# Side-chain swaps in a minibinder for the PhiH1 repressor

The starting design is a 75-residue helical minibinder with no reliably modeled position on its target, the PhiH1 repressor from Halobacteriales.

Target sequence: MRHSASWQNLWDDRILEIASLDDDGVVSVGDLSNHDLIRTSRSTVSRRCKKLAEHGLFRRVAEGVYVITDEGRGYLEGEYDVDQGIWLDQNQAEDGPTGPDAGTEEANGA

Starting binder sequence: SDKKEQIKELIRIIRRIIARRMGDGEREKMKRELDEIKEEFERAASSDDNEEALKRIMEKLVDLFKEVLKKRKKQ

Predicted starting complex, target first:
Amino acid sequence: MRHSASWQNLWDDRILEIASLDDDGVVSVGDLSNHDLIRTSRSTVSRRCKKLAEHGLFRRVAEGVYVITDEGRGYLEGEYDVDQGIWLDQNQAEDGPTGPDAGTEEANGA
Amino acid sequence: SDKKEQIKELIRIIRRIIARRMGDGEREKMKRELDEIKEEFERAASSDDNEEALKRIMEKLVDLFKEVLKKRKKQ
Repeated sequence: MRHSASWQNLWDDRILEIASLDDDGVVSVGDLSNHDLIRTSRSTVSRRCKKLAEHGLFRRVAEGVYVITDEGRGYLEGEYDVDQGIWLDQNQAEDGPTGPDAGTEEANGA
Repeated sequence: SDKKEQIKELIRIIRRIIARRMGDGEREKMKRELDEIKEEFERAASSDDNEEALKRIMEKLVDLFKEVLKKRKKQ
């Protein structure tokens, strides 16, 4: 389960996923803006990449060019909590006082 | 500080791309350029007053990264 923060936008996960699939972990704003799974403006993509870098999920390596960080990959895998800025202990991820409510989480489609 | 960690991260990333994606002639040239920047970083990181040196090193890494990305073999 990914642990997102309130500042995140619906495009952020897709941008991180595309970067994580690149062999070098690298994306450009230009390539993202033309990507089939990214259906928003170039200016919006640019703002999201900057926001992801501000929160340590990307590193900017040139104008409009970013590389995914270990934290970015950890977020995608549910190992890094972006809101708290901490790595989650896998031994404790399953043992909350309230536990996951599996019945509720699967109930609603579109 | 964060700048030192960012420099270390970029060096690791650039080194990996050079090793995996460059042709033989370009690979040795770019490895040497990266090694020179790394040596400059190690000297600057051991100094108390290193802010200007770290800024210069970051600029060199960004420039090298641009060249690496331009010349890498595509998949």

All structures and binding effects here are computed, and none has been tested experimentally. Each mutant is built from and compared with the template, meaning the best design so far. Residues belong to the binder unless marked as the target's.

## E9Y/I17L/R72K

Q: E9 and I17 lie in helix 1 and R72 in helix 3, all without dependable target partners. What does E9Y/I17L/R72K do?

A: Predicted affinity is lower, so the starting design remains the template. The mutant's placement is also uncertain, leaving no contacts to explain the drop.

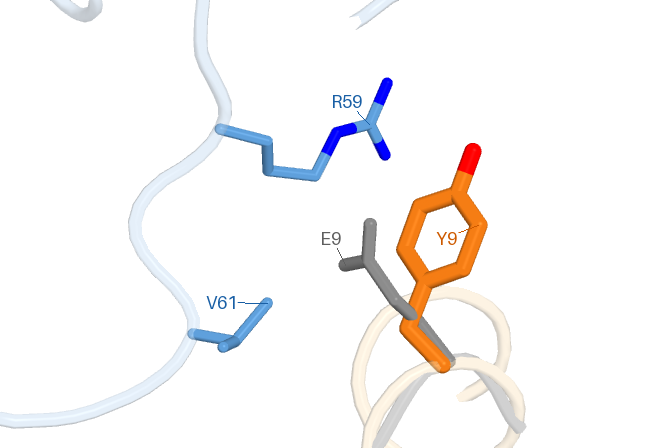
E9Y near target R59 and V61, with the old binder laid onto the new pose, the old side chain gray, the new one orange and target residues blue. These views use one predicted model apiece and draw its polar contacts as dashes; a bond that most other predictions lack is treated as absent in the text.

## E5D/E9Y/R21H

Q: E5, E9 and R21, all in helix 1, likewise have no defined partners. How does E5D/E9Y/R21H fare?

A: Predicted binding is greatly improved, and this mutant becomes the template. Y9 rests against target R59 and V61, while D5 grazes target R59. H21 lies against target D23 and hydrogen-bonds to target D24. The two rings may anchor helix 1 at separate points, though no swap is tested alone.

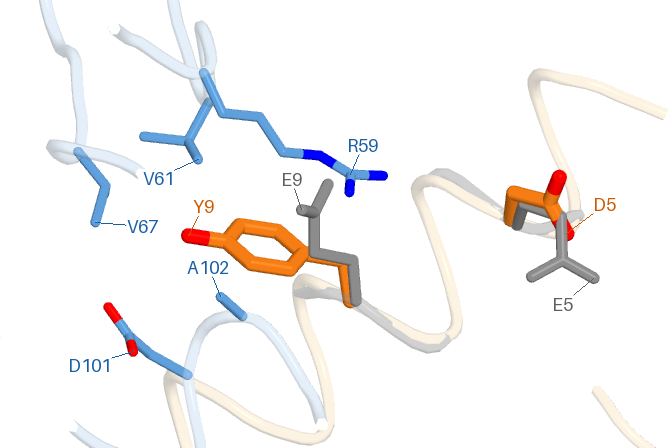
E9Y and E5D near target R59, V61 and V67, with the old binder laid onto the new pose.

## Q6N/L10P/F65M

Q: In helix 1, Q6 hydrogen-bonds to target R59 and the target R60 backbone, and L10 touches target V61. F65 in helix 3 covers target V26, V61 and V65. What follows from Q6N/L10P/F65M?

A: Predicted affinity decreases sharply. The binder shifts, N6 has no steady partner, M65 misses target V26, and R12 nears the like-charged target R59. P10 still touches target V61, but proline probably distorts the helix.

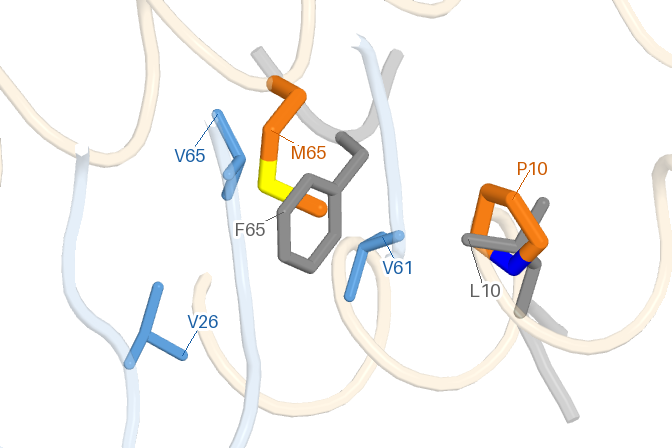
F65M and L10P with target V26, V61 and V65.

## Y9E/R16M/A19E

Q: Along helix 1, Y9 leans on target R59 and V61, R16 brushes target D23 and D24, and A19 makes no lasting contact. What is the effect of Y9E/R16M/A19E?

A: The predicted effect is strongly negative, and the binder can no longer be placed reliably. Glutamate plausibly cannot replace the ring's broad contact with target V61.

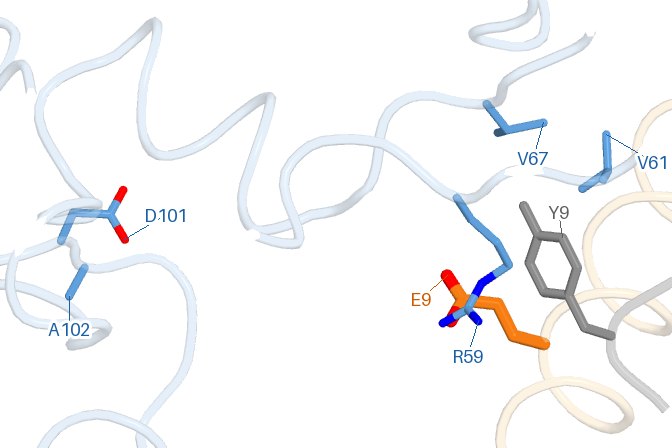
Y9E with target R59, V61 and V67.

## Y9E/R16M/D48P

Q: Y9E/R16M/D48P pairs the same helix 1 swaps with one at D48, a loop residue without a steady target partner. What happens?

A: Predicted binding is greatly reduced, again without a dependable pose. The shared Y9E/R16M pair is the likelier cause than either third swap.

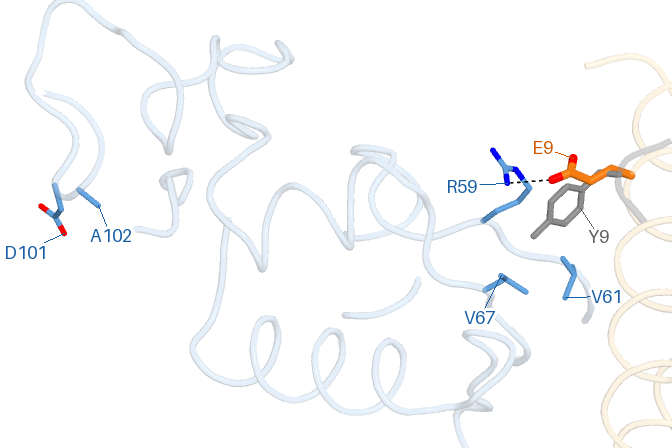
Y9E beside target R59, V61 and V67.

## D5E/Q6K/Y9E/R72K

Q: D5, Q6 and Y9 gather around target R59, while R72 forms salt bridges with target D22 and D24. How does D5E/Q6K/Y9E/R72K compare?

A: Predicted affinity is much lower, and the pose becomes uncertain. With R16 intact, suspicion falls more on Y9E, although K6 might also be repelled by target R59.

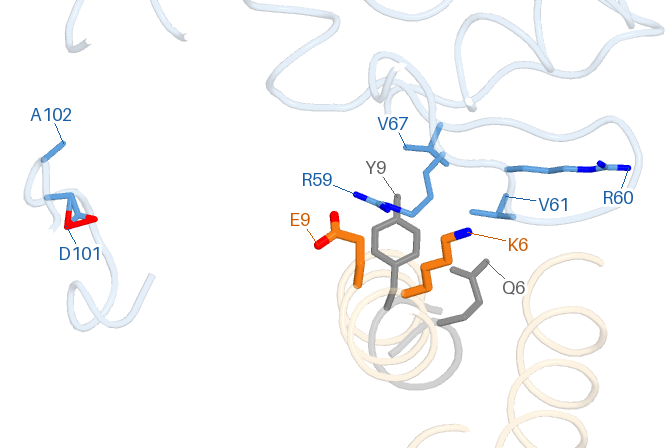
Y9E and Q6K with target R59, R60 and V61.

## L10I/I17F/H21R/L69A

Q: L10 touches target V61, I17 meets target D24, H21 engages target D23 and D24, and L69 in helix 3 contacts target V26. What does L10I/I17F/H21R/L69A do?

A: It is predicted to impair binding severely. No reliable placement remains. Undoing R21H may disturb the fit at the target's acidic loop, and A69 may be too short to reach target V26.

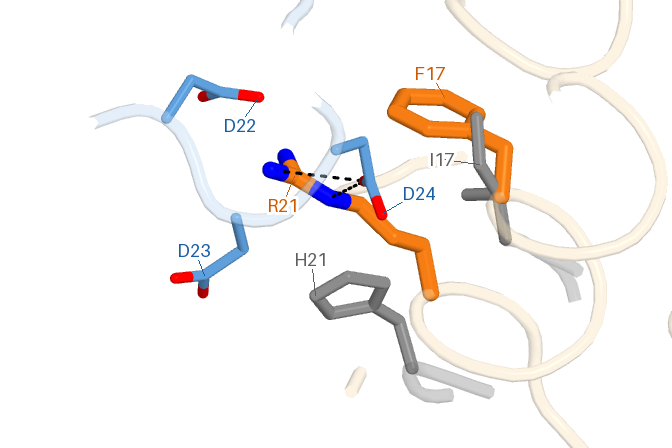
H21R and I17F with target D22, D23 and D24.

## Q6E/Y9E/R16M/R20K

Q: Q6 and Y9 hold the strand around target R59, and R16 skims the acidic loop. R20 in helix 1 hydrogen-bonds to the target D23 backbone and pairs with target D24. What comes of Q6E/Y9E/R16M/R20K?

A: Predicted affinity decreases steeply, with no trustworthy pose. Helix 1 probably loses grip on both patches, since lysine keeps arginine's charge but not its hydrogen-bonding geometry.

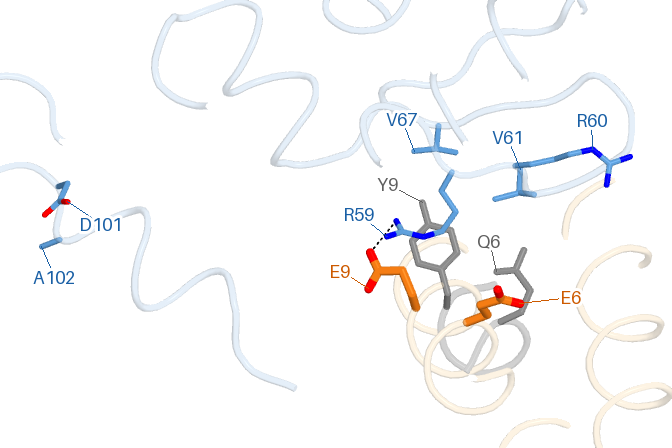
Y9E and Q6E with target R59, R60 and V61.

## Y9E/R12E/R16M/F65L

Q: Y9 and F65 share target V61, R16 grazes the acidic loop, and R12 in helix 1 has no stable contact. How does Y9E/R12E/R16M/F65L fare?

A: Predicted binding is much reduced. E9 forms a salt bridge with target R59, but the binder shifts, Q6 loses its hydrogen bonds, and L65 retains only target V65. The charge pair apparently cannot repay those losses.

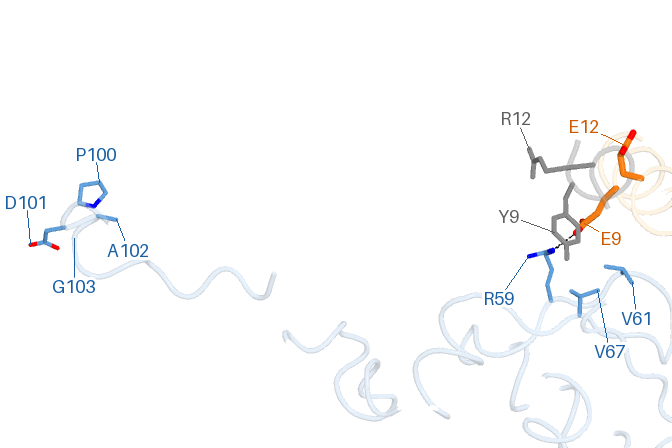
Y9E and R12E with target R59, V61 and V67.

## I11M/R15Y/F65L/K66Y

Q: I11 and R15 in helix 1 lack steady partners. In helix 3, F65 spans target V26, V61 and V65, and K66 just reaches target A62. What does I11M/R15Y/F65L/K66Y do?

A: Predicted affinity is higher, and these swaps enter the template. Y66 sits against target A62 and V65 and hydrogen-bonds to the target E63 backbone. This plausibly outweighs L65 keeping only target V61 and L10 loosening from it. M11 and Y15 make no lasting contact.

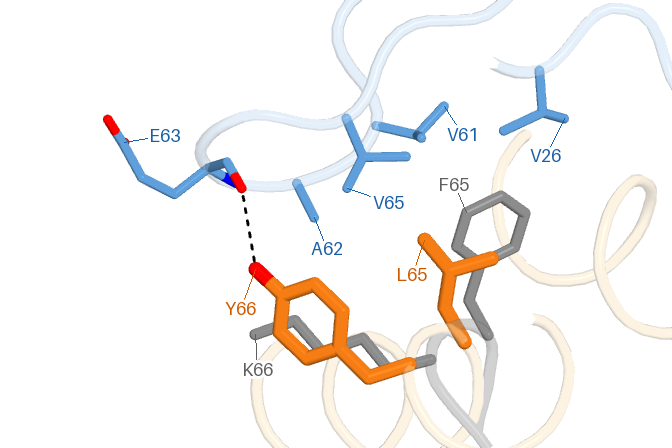
F65L and K66Y with target V61, A62, E63 and V65.

## L10A/I13V/S46G/R72K

Q: In helix 1, L10 brushes target V61 and I13 brushes target V67. S46 in helix 2 has no steady partner, and R72 pairs with target D22 and D24. What follows from L10A/I13V/S46G/R72K?

A: Predicted affinity increases, making this the template. V13 settles against target V61, A10 still grazes it, and K72 keeps the salt bridges. Y9 gains target R60, and Q6 trades its bond to target R59 for the target V61 backbone. Smaller side chains may seat helix 1 more snugly, although R12 now approaches target R59.

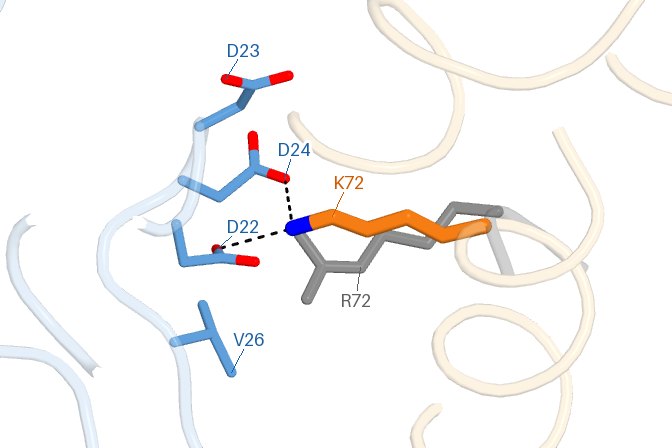
R72K with target D22, D23, D24 and V26.

## Y9P/R12V/R20S

Q: Y9 lies across target R59, R60 and V61, R12 sits near the like-charged target R59, and R20 holds target D23 and D24. What is the effect of Y9P/R12V/R20S?

A: The predicted effect is large and negative. V12 removes the repulsion, but P9 contacts only target R59, S20 scarcely reaches target D24, and Q6 and V13 release target V61. A strained helix and a missing salt bridge are likely causes.

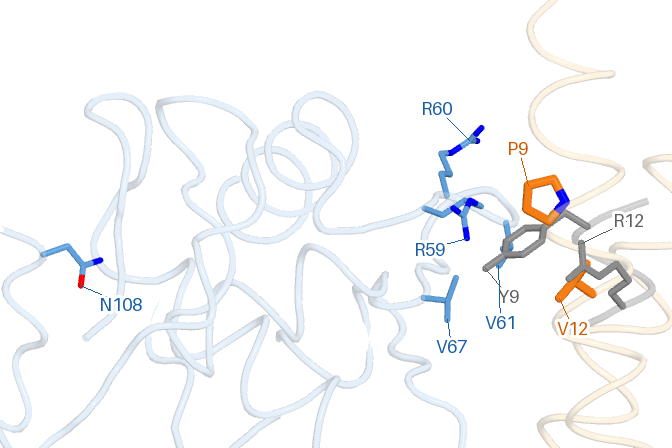
Y9P and R12V with target R59, R60 and V61.

## Y9E/R16M/Y66H

Q: Y9 covers the target strand, R16 grazes target D24, and Y66 engages target V65 and the target E63 backbone. How does Y9E/R16M/Y66H compare?

A: Predicted binding is reduced. E9 pairs with target R59 and M16 rests on target D24, but H66 loses the backbone bond and only skims target V65. Giving up both tyrosines probably costs more than the new contacts return.

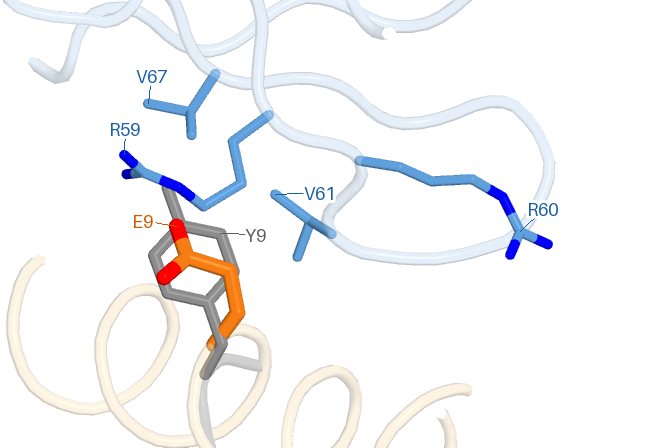
Y9E with target R59, R60, V61 and V67.

## Y9F/A10W/I17M/K73R

Q: Y9 lies on the target strand, A10 grazes target V61, and I17 brushes target D24 and V26. K73 in helix 3 forms a salt bridge with target D31. What does Y9F/A10W/I17M/K73R do?

A: Predicted affinity is far lower. F9 stays on the strand, M17 meets target D24, and R73 keeps the bridge. W10 hydrogen-bonds to the target R60 backbone and presses on target V61, which Q6 and V13 lose. Tryptophan may crowd out its neighbors, but the contacts do not clearly explain so large a drop.

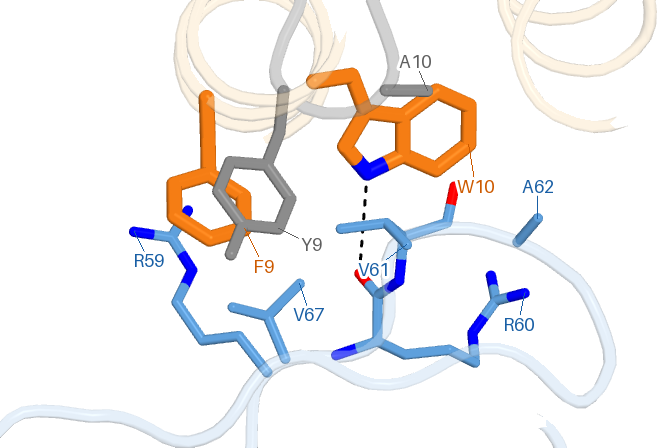
Y9F and A10W with target R59, R60, V61 and V67.

## R12E/R20G/Y66F/K73Y

Q: R12 neighbors target R59, R20 grips the acidic loop, Y66 bonds to the target E63 backbone, and K73 pairs with target D31. What comes of R12E/R20G/Y66F/K73Y?

A: These swaps are predicted to impair binding greatly. E12 and G20 have no stable partners, F66 keeps target V65 but lacks the hydrogen-bonding hydroxyl, and Y73 hydrogen-bonds to target D22 instead. The lost polar links probably matter, and glycine may also loosen helix 1.

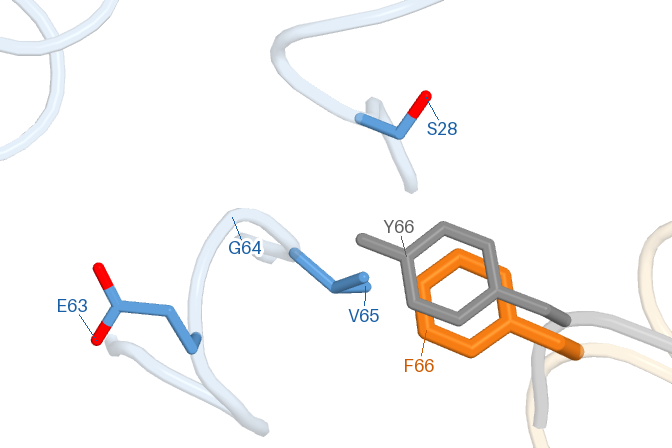
Y66F with target E63, G64 and V65.

## V13T/R16H/L65T/K73E

Q: V13 touches target V61, R16 skims target D24, L65 contacts target V61 and V65, and K73 pairs with target D31. How does V13T/R16H/L65T/K73E fare?

A: Predicted affinity decreases. T13 keeps target V61, T65 meets target A62 and V65, and H16 has no steady partner. E73 puts negative charge beside target D31, likely turning attraction into repulsion.

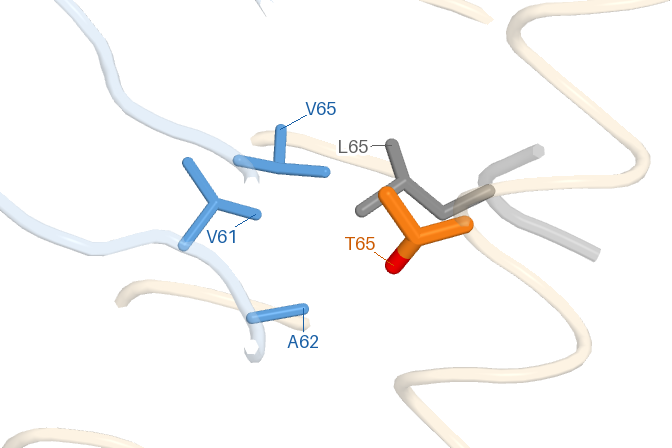
L65T with target V61, A62 and V65.

## R16M/L65W/L69I

Q: R16 brushes target D24, while L65 and L69 together cover target V26, V61 and V65. What follows from R16M/L65W/L69I?

A: Predicted binding is sharply reduced. M16 still grazes target D24 and W65 spans those valines, but I69 and Y66 lose their contacts. Tryptophan's bulk or isoleucine's branching may disturb how helix 3 lies.

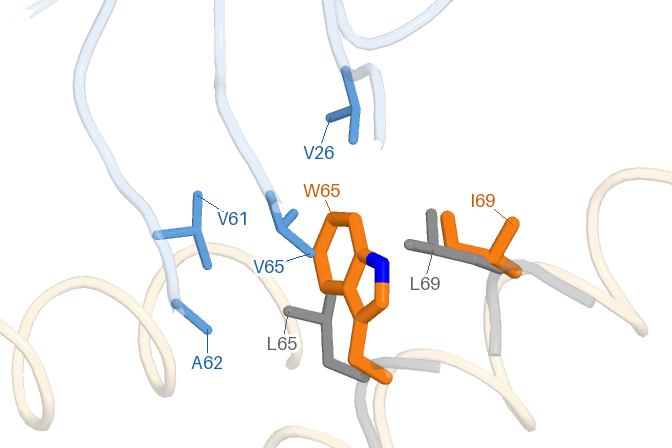
L65W and L69I with target V26, V61 and V65.

## Y9L/R12F/M58K

Q: Y9 spans target R59, R60 and V61, R12 is near target R59, and M58 in helix 3 rests on target A62. What does Y9L/R12F/M58K do?

A: The predicted effect is negative. L9 misses target R60, F12 and K58 lack steady contacts, and Q6 loses its bond to the target V61 backbone. Reduced packing seems to outweigh any relief from repulsion.

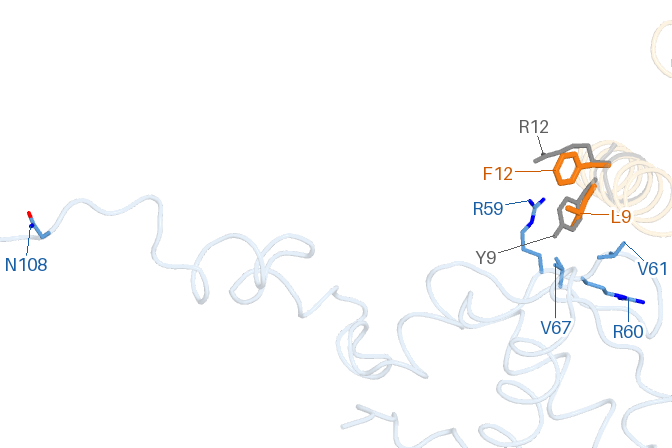
Y9L and R12F with target R59, R60 and V61.

## The resulting design and the target's preferences

The best design is the template produced by L10A/I13V/S46G/R72K, which also carries E5D/E9Y/R21H and I11M/R15Y/F65L/K66Y. Its predicted affinity is far higher than the starting design's, and its interface is modeled with confidence.

Final binder sequence: SDKKDQIKYAMRVIYRIIARHMGDGEREKMKRELDEIKEEFERAAGSDDNEEALKRIMEKLVDLLYEVLKKKKKQ

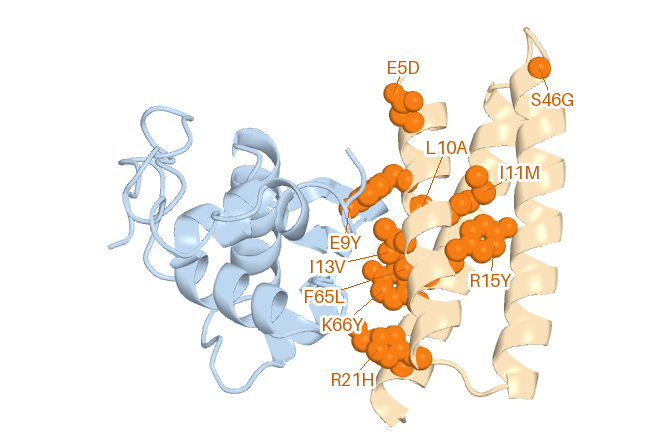
The final complex, with the target pale blue, the binder pale orange and side chains that differ from the start as orange spheres.

Because swaps always come in groups, preferences at single positions are inferences. Along the strand from target R59 to V61, the predictions favor Q6 for backbone hydrogen bonds, Y9 for broad packing, and compact A10 and V13 beside them. Over the nonpolar patch of target V26, V61, A62 and V65, they favor hydrophobic M58, L65 and L69, with Y66 adding a bond to the target E63 backbone. Around target D22, D23, D24 and D31, they favor positive R20, K72 and K73, plus hydrogen-bonding H21.

The predictions disfavor mutants with proline in helix 1, glutamate at binder position 9 or 73, tryptophan at 10 or 65, or a very short side chain at 20. Mutants that gain a salt bridge or a larger side chain while giving up established contacts tend to have lower predicted affinity.